# Side-chain changes in a nanobody modelled against a RelE/ParE toxin

The target was a bacterial RelE/ParE family toxin from a type II toxin-antitoxin system.

Target sequence: MRIQILDLAKEDLVAGYRFYEKQEAGLGAYFLRHLYTDIDGLAITAGTHLKPYRHFHRALSKRFPFAIFYTVEDKVVKVRAITDCCRRPSWIRRHLRGA

Starting nanobody, numbered sequentially along the chain: QVQLVESGGGLVQAGGSLRLSCAASGFLSSNDVVAWFRRAPGKEREFVAAIIGSGAFAFYTDSVKGRFTISRDHAKNTVSLQMNSLRPEDTAVYYCATHPGDDRYYYWGQGTRVTVSA

Structure prediction before any mutation:
């Protein structure tokens, strides 16, 4: 399947990059590389993940405490948001409304 | 080991353009992040721009957004930084850096000097 990263998810990735890079030079790049690897894996695994938030599949990052929220539309995996798993469910629901 | 060589620096007047190039002599996967940083005299190195994947995802520090464009050519194993509308405050040594595989360290180029005169 083809993968498309939507604007909210891009903003989420940039925010994650900036957060980790401030902690240590290179850690932001390490975060992005692993998140992008997890997203690429959705080309094969998309549609197999649970939907804890109505329409959105949730995949967990392998290396970071982050969730990748996506939908499958016309054989395209649309990555809609990327959130820290420590966020409250109410915060996640509000964030996903903008997805 | 990945080795990076920057080129394209030089002296240019304010409002002008330069294109920097970063050639890699090792394997870079589509998942490797390649970034440009710069260091002005007497200042700390600061982030400028980064690209990941086949060029589908790029982002910039606010002060260069809309003026600089990062791009990647997988066939030539190069990353470029097109710098337009240059300002004197863009004067710095520019470094490319990459974060390959599971390493937590950037691999750095030697830097290329950019001087923007008023």
């Amino acid at each position: 399947m083809r993968i498309q990263i939507l604007d909210l998810a891009k903003e989420d990735l940039v925010a994650g990059y900036r957060f980790y890079e401030k902690q240590e030079a290179g850690l932001g790049a390490y975060f992005l590389r692993h998140l992008y690897t997890d997203i690429d894996g959705l080309a094969i695994t998309a549609g197999t993940h649970l939907k804890p938030y109505r329409h959105f599949h949730r995949a967990l990052s392998k290396r970071f405490p982050f969730a990748i929220f996506y939908t499958v539309e016309d054989k395209v995996v649309k990555v809609r948001a990327i959130t820290d798993c420590c966020r409250r469910p109410s915060w996640i629901r509000r964030h996903l409304r903008g997805a | 080991q990945v080795q990076l060589v920057e080129s394209g620096g030089g002296l240019v007047q304010a409002g002008g353009s330069l294109r920097l190039s970063c050639a890699a002599s090792g394997f870079l996967s589509s998942n490797d992040v390649v970034a440009w940083f710069r260091r002005a005299p007497g200042k700390e190195r600061e982030f400028v721009a980064a690209i990941i994947g086949s060029g589908a995802f790029a982002f910039y520090t606010d002060s260069v957004k809309g003026r600089f464009t990062i791009s990647r050519d997988h066939a030539k194993n190069t990353v470029s930084l097109q710098m337009n509308s240059l300002r004197p405050e863009d004067t710095a040594v520019y470094y490319c850096a990459t974060h390959p595989g599971d390493d937590r360290y950037y691999y750095w180029g030697q830097g290329t000097r950019v001087t923007v005169s008023a």

Every structure and binding outcome here was predicted by computation, and none was measured.

## Round 1: I52V

Introduced into the starting binder, I52V had no appreciable effect on predicted binding. Ile52 in CDR2 rested against the target's Leu32 and Tyr36, and valine kept both contacts, suggesting that isoleucine's extra carbon was dispensable. The starting design remained the best so far.

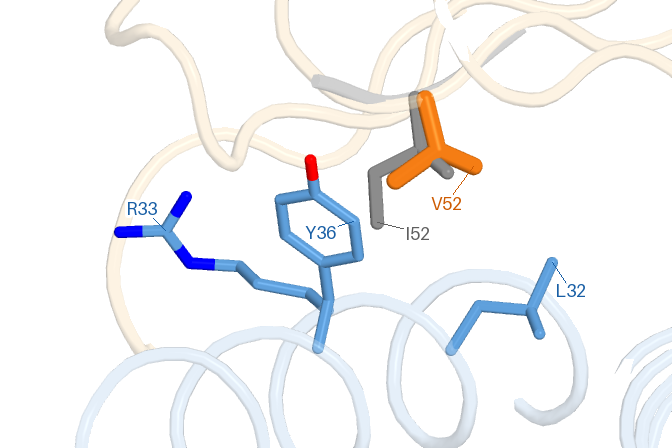
I52V beside target Leu32, Arg33 and Tyr36, with the old side chain in gray, the new one in orange and target residues in blue. Only one of the repeated predictions is pictured each time, with dashes for its possible hydrogen bonds; the text counts only contacts that most of the models share.

## Round 2: F59Y

Applied to the best design so far, F59Y strongly disfavored predicted binding. Phe59 in CDR2 lay against target Val14, Tyr17 and Leu32, whereas the variant could not be placed reliably. Tyrosine adds only a hydroxyl, which was probably costly to bury in this hydrophobic patch. Phe59 stayed.

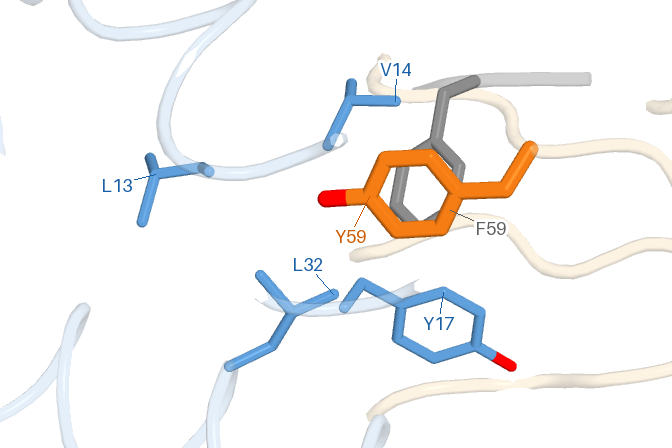
F59Y with target Leu13, Val14, Tyr17 and Leu32.

## Round 3: G53L

For G53L, the computed verdict was an equivalent binder. Gly53 in CDR2 only grazed target Tyr36, and leucine found no consistent partner. The added hydrophobic bulk apparently had nothing to cover, and it was not kept.

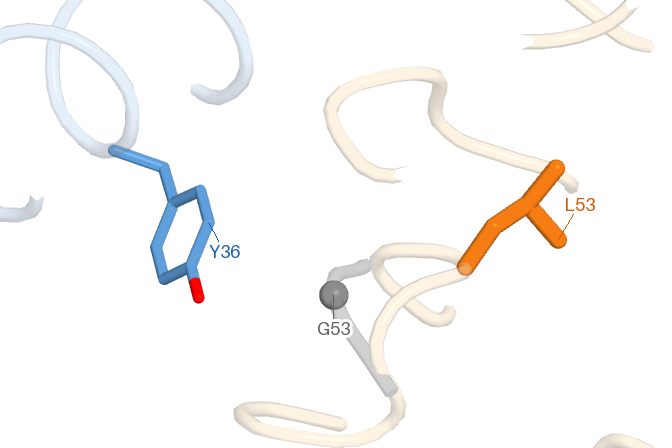
G53L near target Tyr36.

## Round 4: D102Y

The D102Y variant was expected to bind more weakly than the best design so far. Asp102 in CDR3 hydrogen-bonded to target His34, while tyrosine simply leaned on it. The binder's Tyr106 also lost its hydrogen bond to target Tyr17, so the bulky ring may have disturbed the wider loop. The change was dropped.

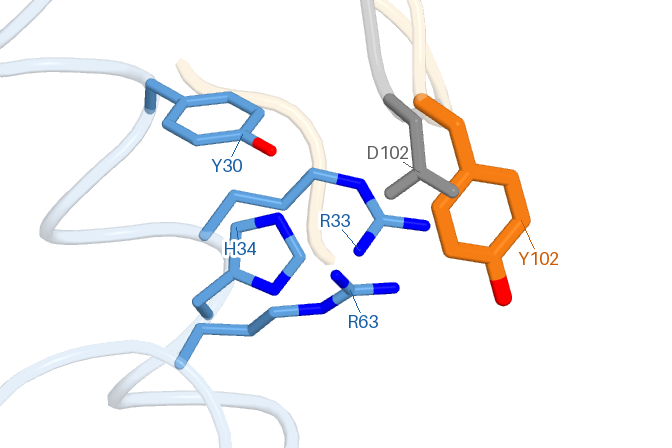
D102Y among target Tyr30, Arg33, His34 and Arg63.

## Round 5: G101D

Modelled with the target, G101D appeared to be a far weaker binder. The backbone of Gly101 in CDR3 had hydrogen-bonded to target Arg33, and the variant had no dependable binding mode. The loop may need glycine's small size or conformational freedom here. Gly101 was retained.

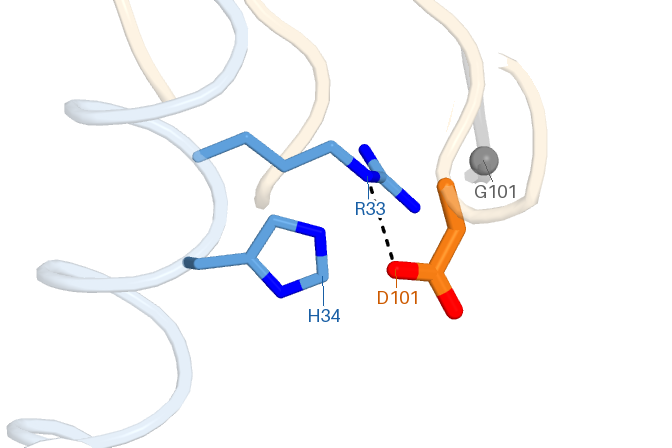
G101D beside target Arg33 and His34.

## Round 6: S30R+N31R+H99N

Checked computationally, S30R+N31R+H99N looked like an upgrade and became the best design so far. In CDR1, Ser30 had lacked a stable partner and Asn31 had hydrogen-bonded to target Thr37. Both new arginines formed salt bridges with target Asp40, and Arg31 also lay along target Arg33 and Thr37.

In CDR3, Asn99 preserved histidine's hydrogen bond to the backbone of target Gly26 and its contact with Ala29, but no longer reached Tyr30. Charge pairing with Asp40 was a plausible benefit, although this round could not separate the three changes.

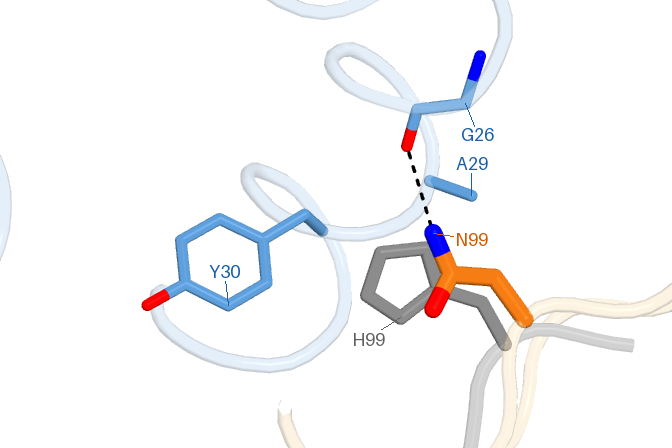
H99N with target Gly26, Ala29 and Tyr30.

## Round 7: R31L+D32Y+F59A

Introducing R31L+D32Y+F59A severely impaired predicted binding and left no trustworthy pose. It removed two CDR1 salt bridges, from Arg31 to target Asp40 and from Asp32 to target Arg33, along with the Phe59 ring that covered target Val14, Tyr17 and Leu32. Any of these losses could have mattered, and the set was discarded.

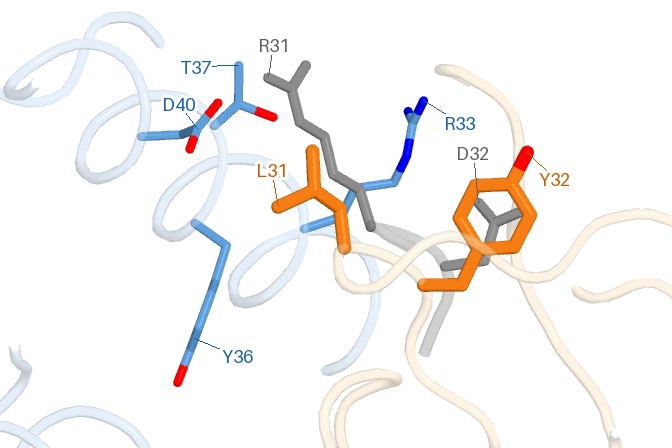
R31L and D32Y with target Arg33, Tyr36, Thr37 and Asp40.

## Round 8: R31N

Applied to the best design so far, R31N favored predicted binding and was carried forward. The restored asparagine hydrogen-bonded to target Thr37 and Asp40 and rested on Tyr36, replacing arginine's salt bridge to Asp40 and its packing against Arg33 and Thr37. A compact, neutral amide seemed to suit this helix better. The earlier gain therefore probably came from S30R, H99N or both.

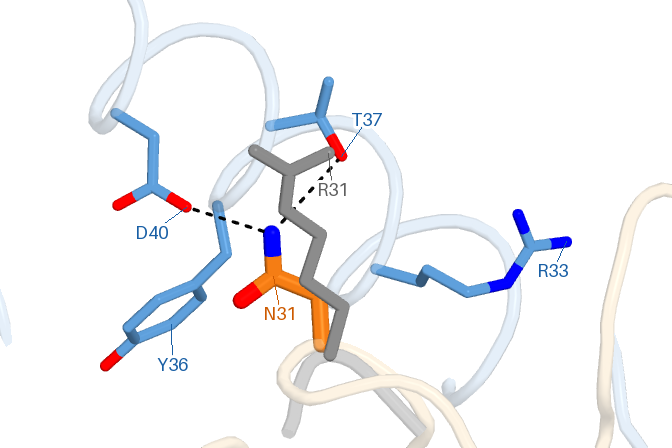
R31N facing target Arg33, Tyr36, Thr37 and Asp40.

## Round 9: N31G

The computed verdict on N31G was an impaired binder. Glycine only brushed target Leu32, Arg33 and Tyr36, giving up the amide's hydrogen bonds to Thr37 and Asp40. A new backbone hydrogen bond from binder Asp103 to target Arg33 apparently did not compensate, so Asn31 stayed.

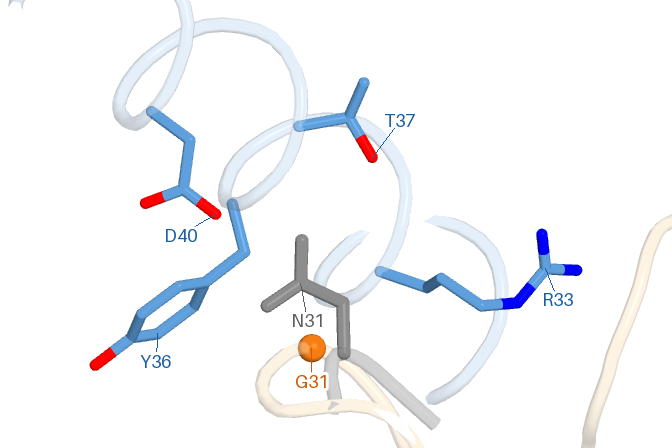
N31G with target Arg33, Tyr36, Thr37 and Asp40.

## Round 10: P100M

The P100M variant was expected to bind more tightly, and it became the best design so far. At this CDR3 position, proline and methionine both merely skimmed target Arg33. Binder Asp102 meanwhile lost a salt bridge to target Arg33 and a hydrogen bond to His34. These contacts did not explain the gain, though removing proline's backbone constraint may have helped the loop settle.

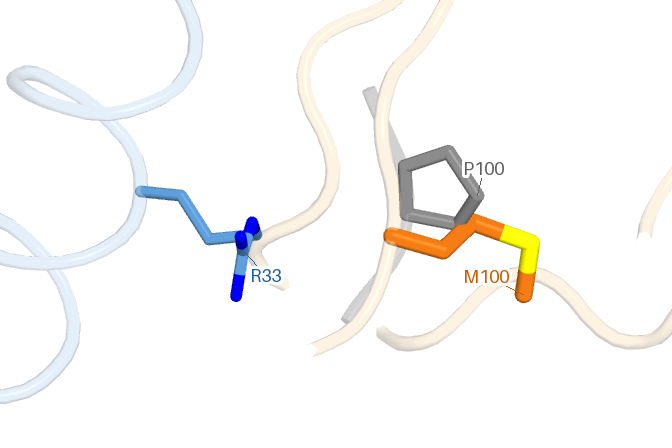
P100M near target Arg33.

## Round 11: R30Y+V33Q+F57E

In the model, R30Y+V33Q+F57E seemed a much weaker binder, with no reliable placement, and it was rejected. Binder Arg30 had paired with target Asp40, and Val33 in CDR1 had touched target Ala29 and Leu32. Phe57 in CDR2 had spanned target Lys10, Leu13, Val14 and Tyr36. Losing a salt bridge and making two hydrophobic residues polar could all have hurt, in unknown proportions.

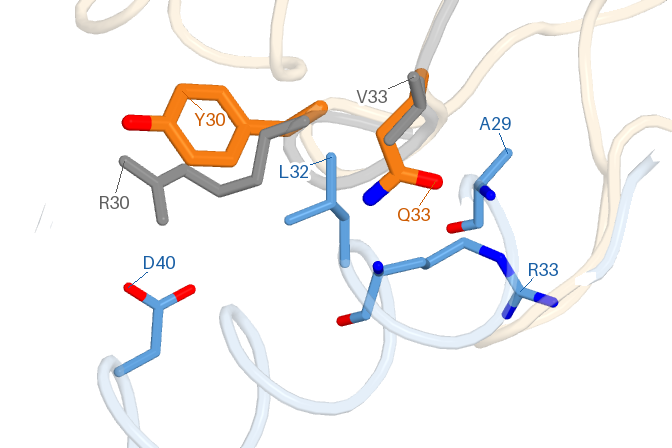
V33Q and R30Y, overlaid on the earlier design's pose, with target Ala29, Leu32, Arg33 and Asp40.

## Round 12: Y106D

By computation, Y106D looked like a major downgrade. Tyr106 in CDR3 hydrogen-bonded to target Tyr17 and Glu21 while lying across Glu21, Ala25, Gly26 and Ala29. The variant gave no convincing complex. Aspartate was probably too short to fill either role, and target Glu21 may have repelled it. Tyr106 was kept.

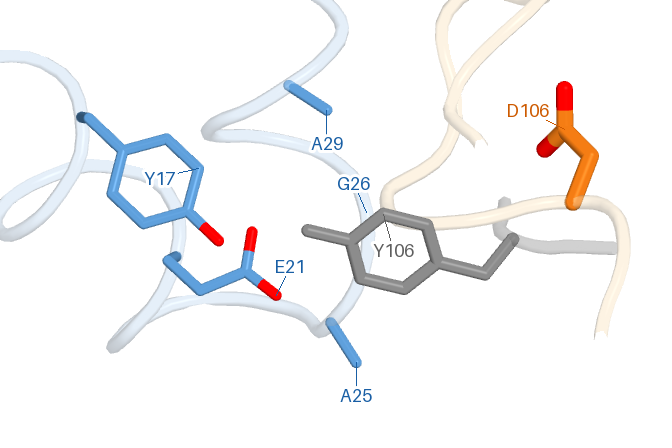
Y106D, overlaid on the earlier design's pose, with target Tyr17, Glu21, Ala25, Gly26 and Ala29.

## Round 13: R30E+D102S+Y106R

Introduced together, R30E+D102S+Y106R greatly impaired predicted binding. Binder Glu30 and Arg106 made no lasting contacts, forfeiting the salt bridge to target Asp40 and the tyrosine's whole network. Asp102 had by now paired with target Arg63, whereas serine only grazed target Tyr30 and Arg33.

Other CDR3 contacts shifted too: Asn99 lost its hydrogen bond to target Gly26, and Gly101 lost its own to target Arg33. This round alone could not assign blame, and none of the changes was kept.

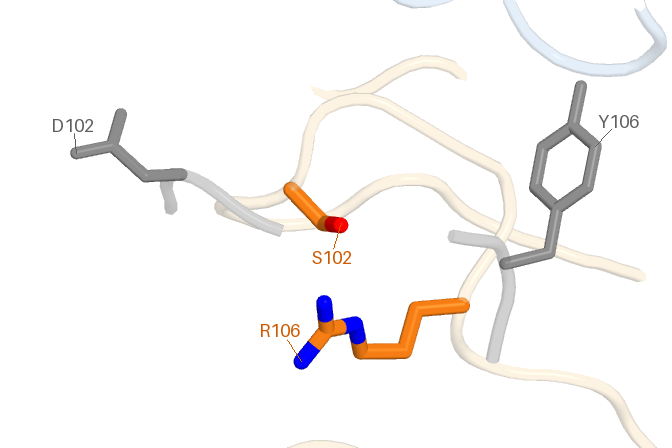
Y106R and D102S, with the old binder overlaid on the new pose and no target residue close enough to draw.

## Round 14: N99A

Applied to the best design so far, N99A disfavored predicted binding. Binder Asn99 hydrogen-bonded to the backbone of target Gly26 and sat against Ala29, while alanine scarcely reached Ala29. Binder Asp102 regained its hydrogen bond to target His34, apparently too little to compensate. Histidine and asparagine had both bonded to Gly26, suggesting that a polar side chain mattered here. Asn99 stayed.

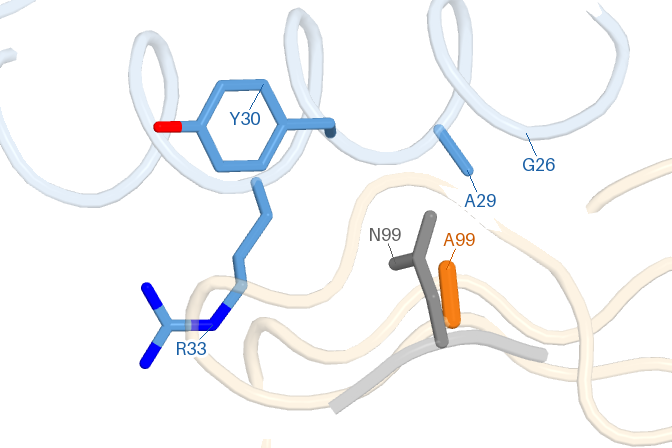
N99A with target Gly26, Ala29, Tyr30 and Arg33.

## Round 15: Y106R

For Y106R alone, the computed verdict was a severely impaired binder. Arginine held none of tyrosine's contacts with target Tyr17, Glu21 and the adjoining loop, even though its charge complemented Glu21. Salt bridges appeared from binder Asp62 to target Arg18 and from binder Arg104 to target Glu24, but binder Asn99 lost its bond to target Gly26.

Both charged replacements had now fared badly, suggesting that the site favored tyrosine's ring and hydroxyl. This change could by itself have accounted for the large loss in round 13, and it was discarded.

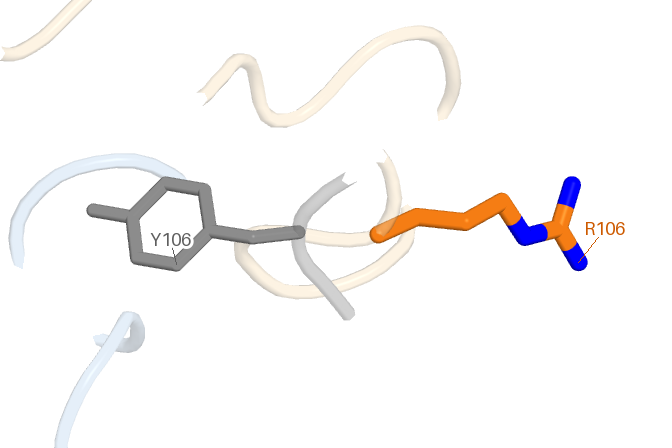
Y106R, with the old binder overlaid on the new pose and no target residue near enough to show.

## Round 16: M100D

The M100D variant was expected to bind about as tightly as the best design so far. Methionine's faint contact with target Arg33 disappeared, while binder Asn99 gained contacts with target Tyr30 and binder Asp102 paired with target Arg33. The tie between such different side chains supported the idea that round 10 had benefited from removing proline. Met100 remained.

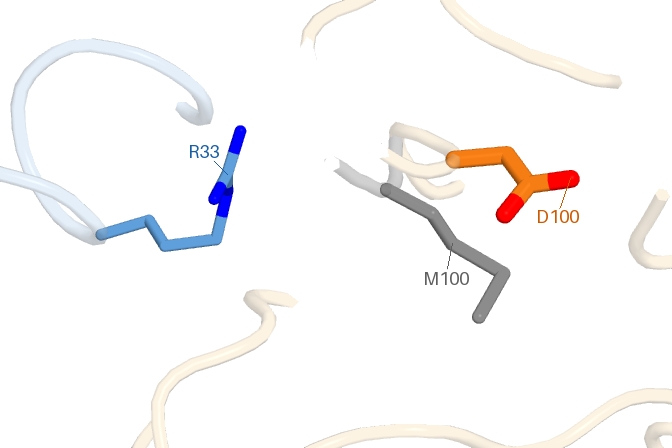
M100D near target Arg33.

## Round 17: D102S

Modelled in the complex, D102S seemed no different as a binder. Serine gave up the salt bridge to target Arg63 and lightly touched Tyr30, while binder Asn99 and the backbone of Asp103 gained hydrogen bonds to target Arg33. The bridge thus appeared replaceable, and tyrosine's earlier penalty here may have reflected its bulk. Asp102 was left in place.

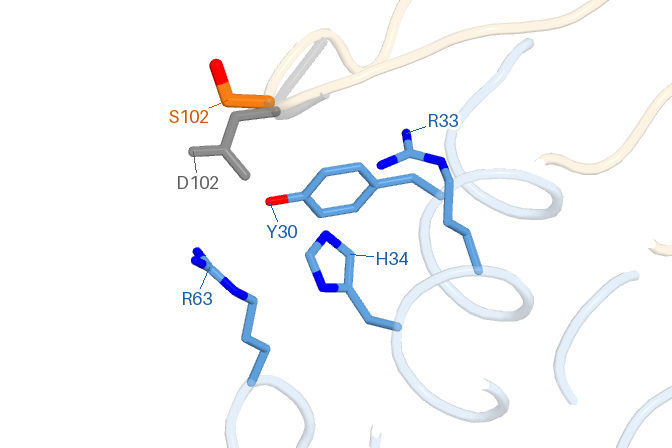
D102S among target Tyr30, Arg33, His34 and Arg63.

## Round 18: N31D

Checked computationally, N31D looked like a steep downgrade and was not adopted. Binder Asn31 had rested on target Tyr36 and hydrogen-bonded to Asp40, but aspartate lay against Arg33 instead. Binder Asp32 lost its salt bridge to that arginine, and binder Phe57 lost contact with target Val14 and Tyr36. Aspartate resembles asparagine in shape, so the likely cause was a negative charge replacing a hydrogen-bond donor beside Asp40.

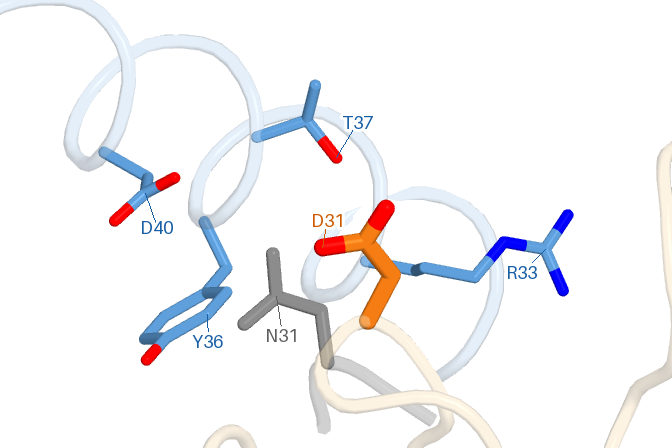
N31D facing target Arg33, Tyr36, Thr37 and Asp40.

## The final design and the target's preferences

The best design overall came from round 10 and carried S30R+H99N+P100M. It was predicted to bind far better than the start, with a confidently modelled interface.

Final sequence: QVQLVESGGGLVQAGGSLRLSCAASGFLSRNDVVAWFRRAPGKEREFVAAIIGSGAFAFYTDSVKGRFTISRDHAKNTVSLQMNSLRPEDTAVYYCATNMGDDRYYYWGQGTRVTVSA

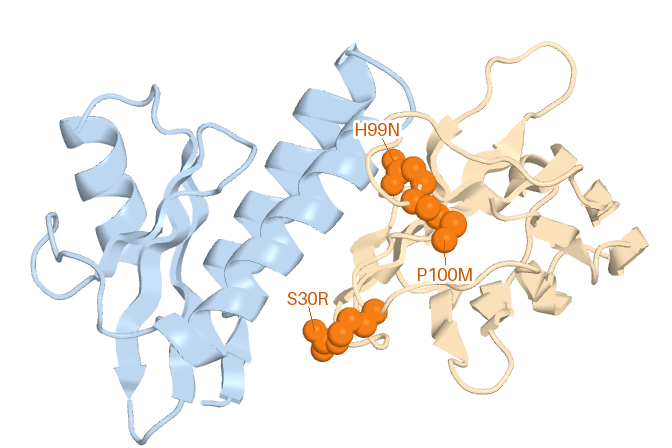
The whole final complex, with the target in pale blue, the binder in pale orange and the side chains that differ from the start as orange spheres.

The predictions favored hydrophobic cover for the target's helical face around Leu13, Val14, Tyr17, Ala29, Leu32 and Tyr36. The binder supplied it through Val33, framework Phe47, Ile52, Phe57 and Phe59, with valine serving equally well at position 52. Alongside these, binder Tyr106 combined ring packing with hydrogen bonds to target Tyr17 and Glu21.

Around that core, the favored binder offered Arg30 and a neutral Asn31 to target Asp40, Asp32 and the Gly101 backbone to target Arg33, and a polar Asn99 to the backbone of target Gly26. Binder positions 53, 100 and 102 allowed more variety, although proline at 100 and tyrosine at 102 were disfavored.

The predictions argued most strongly against a hydroxyl on binder Phe59, aspartate at 31 or 101, and either charge in place of Tyr106. Trimming away the amide at 31 or 99 carried a smaller but clear predicted cost.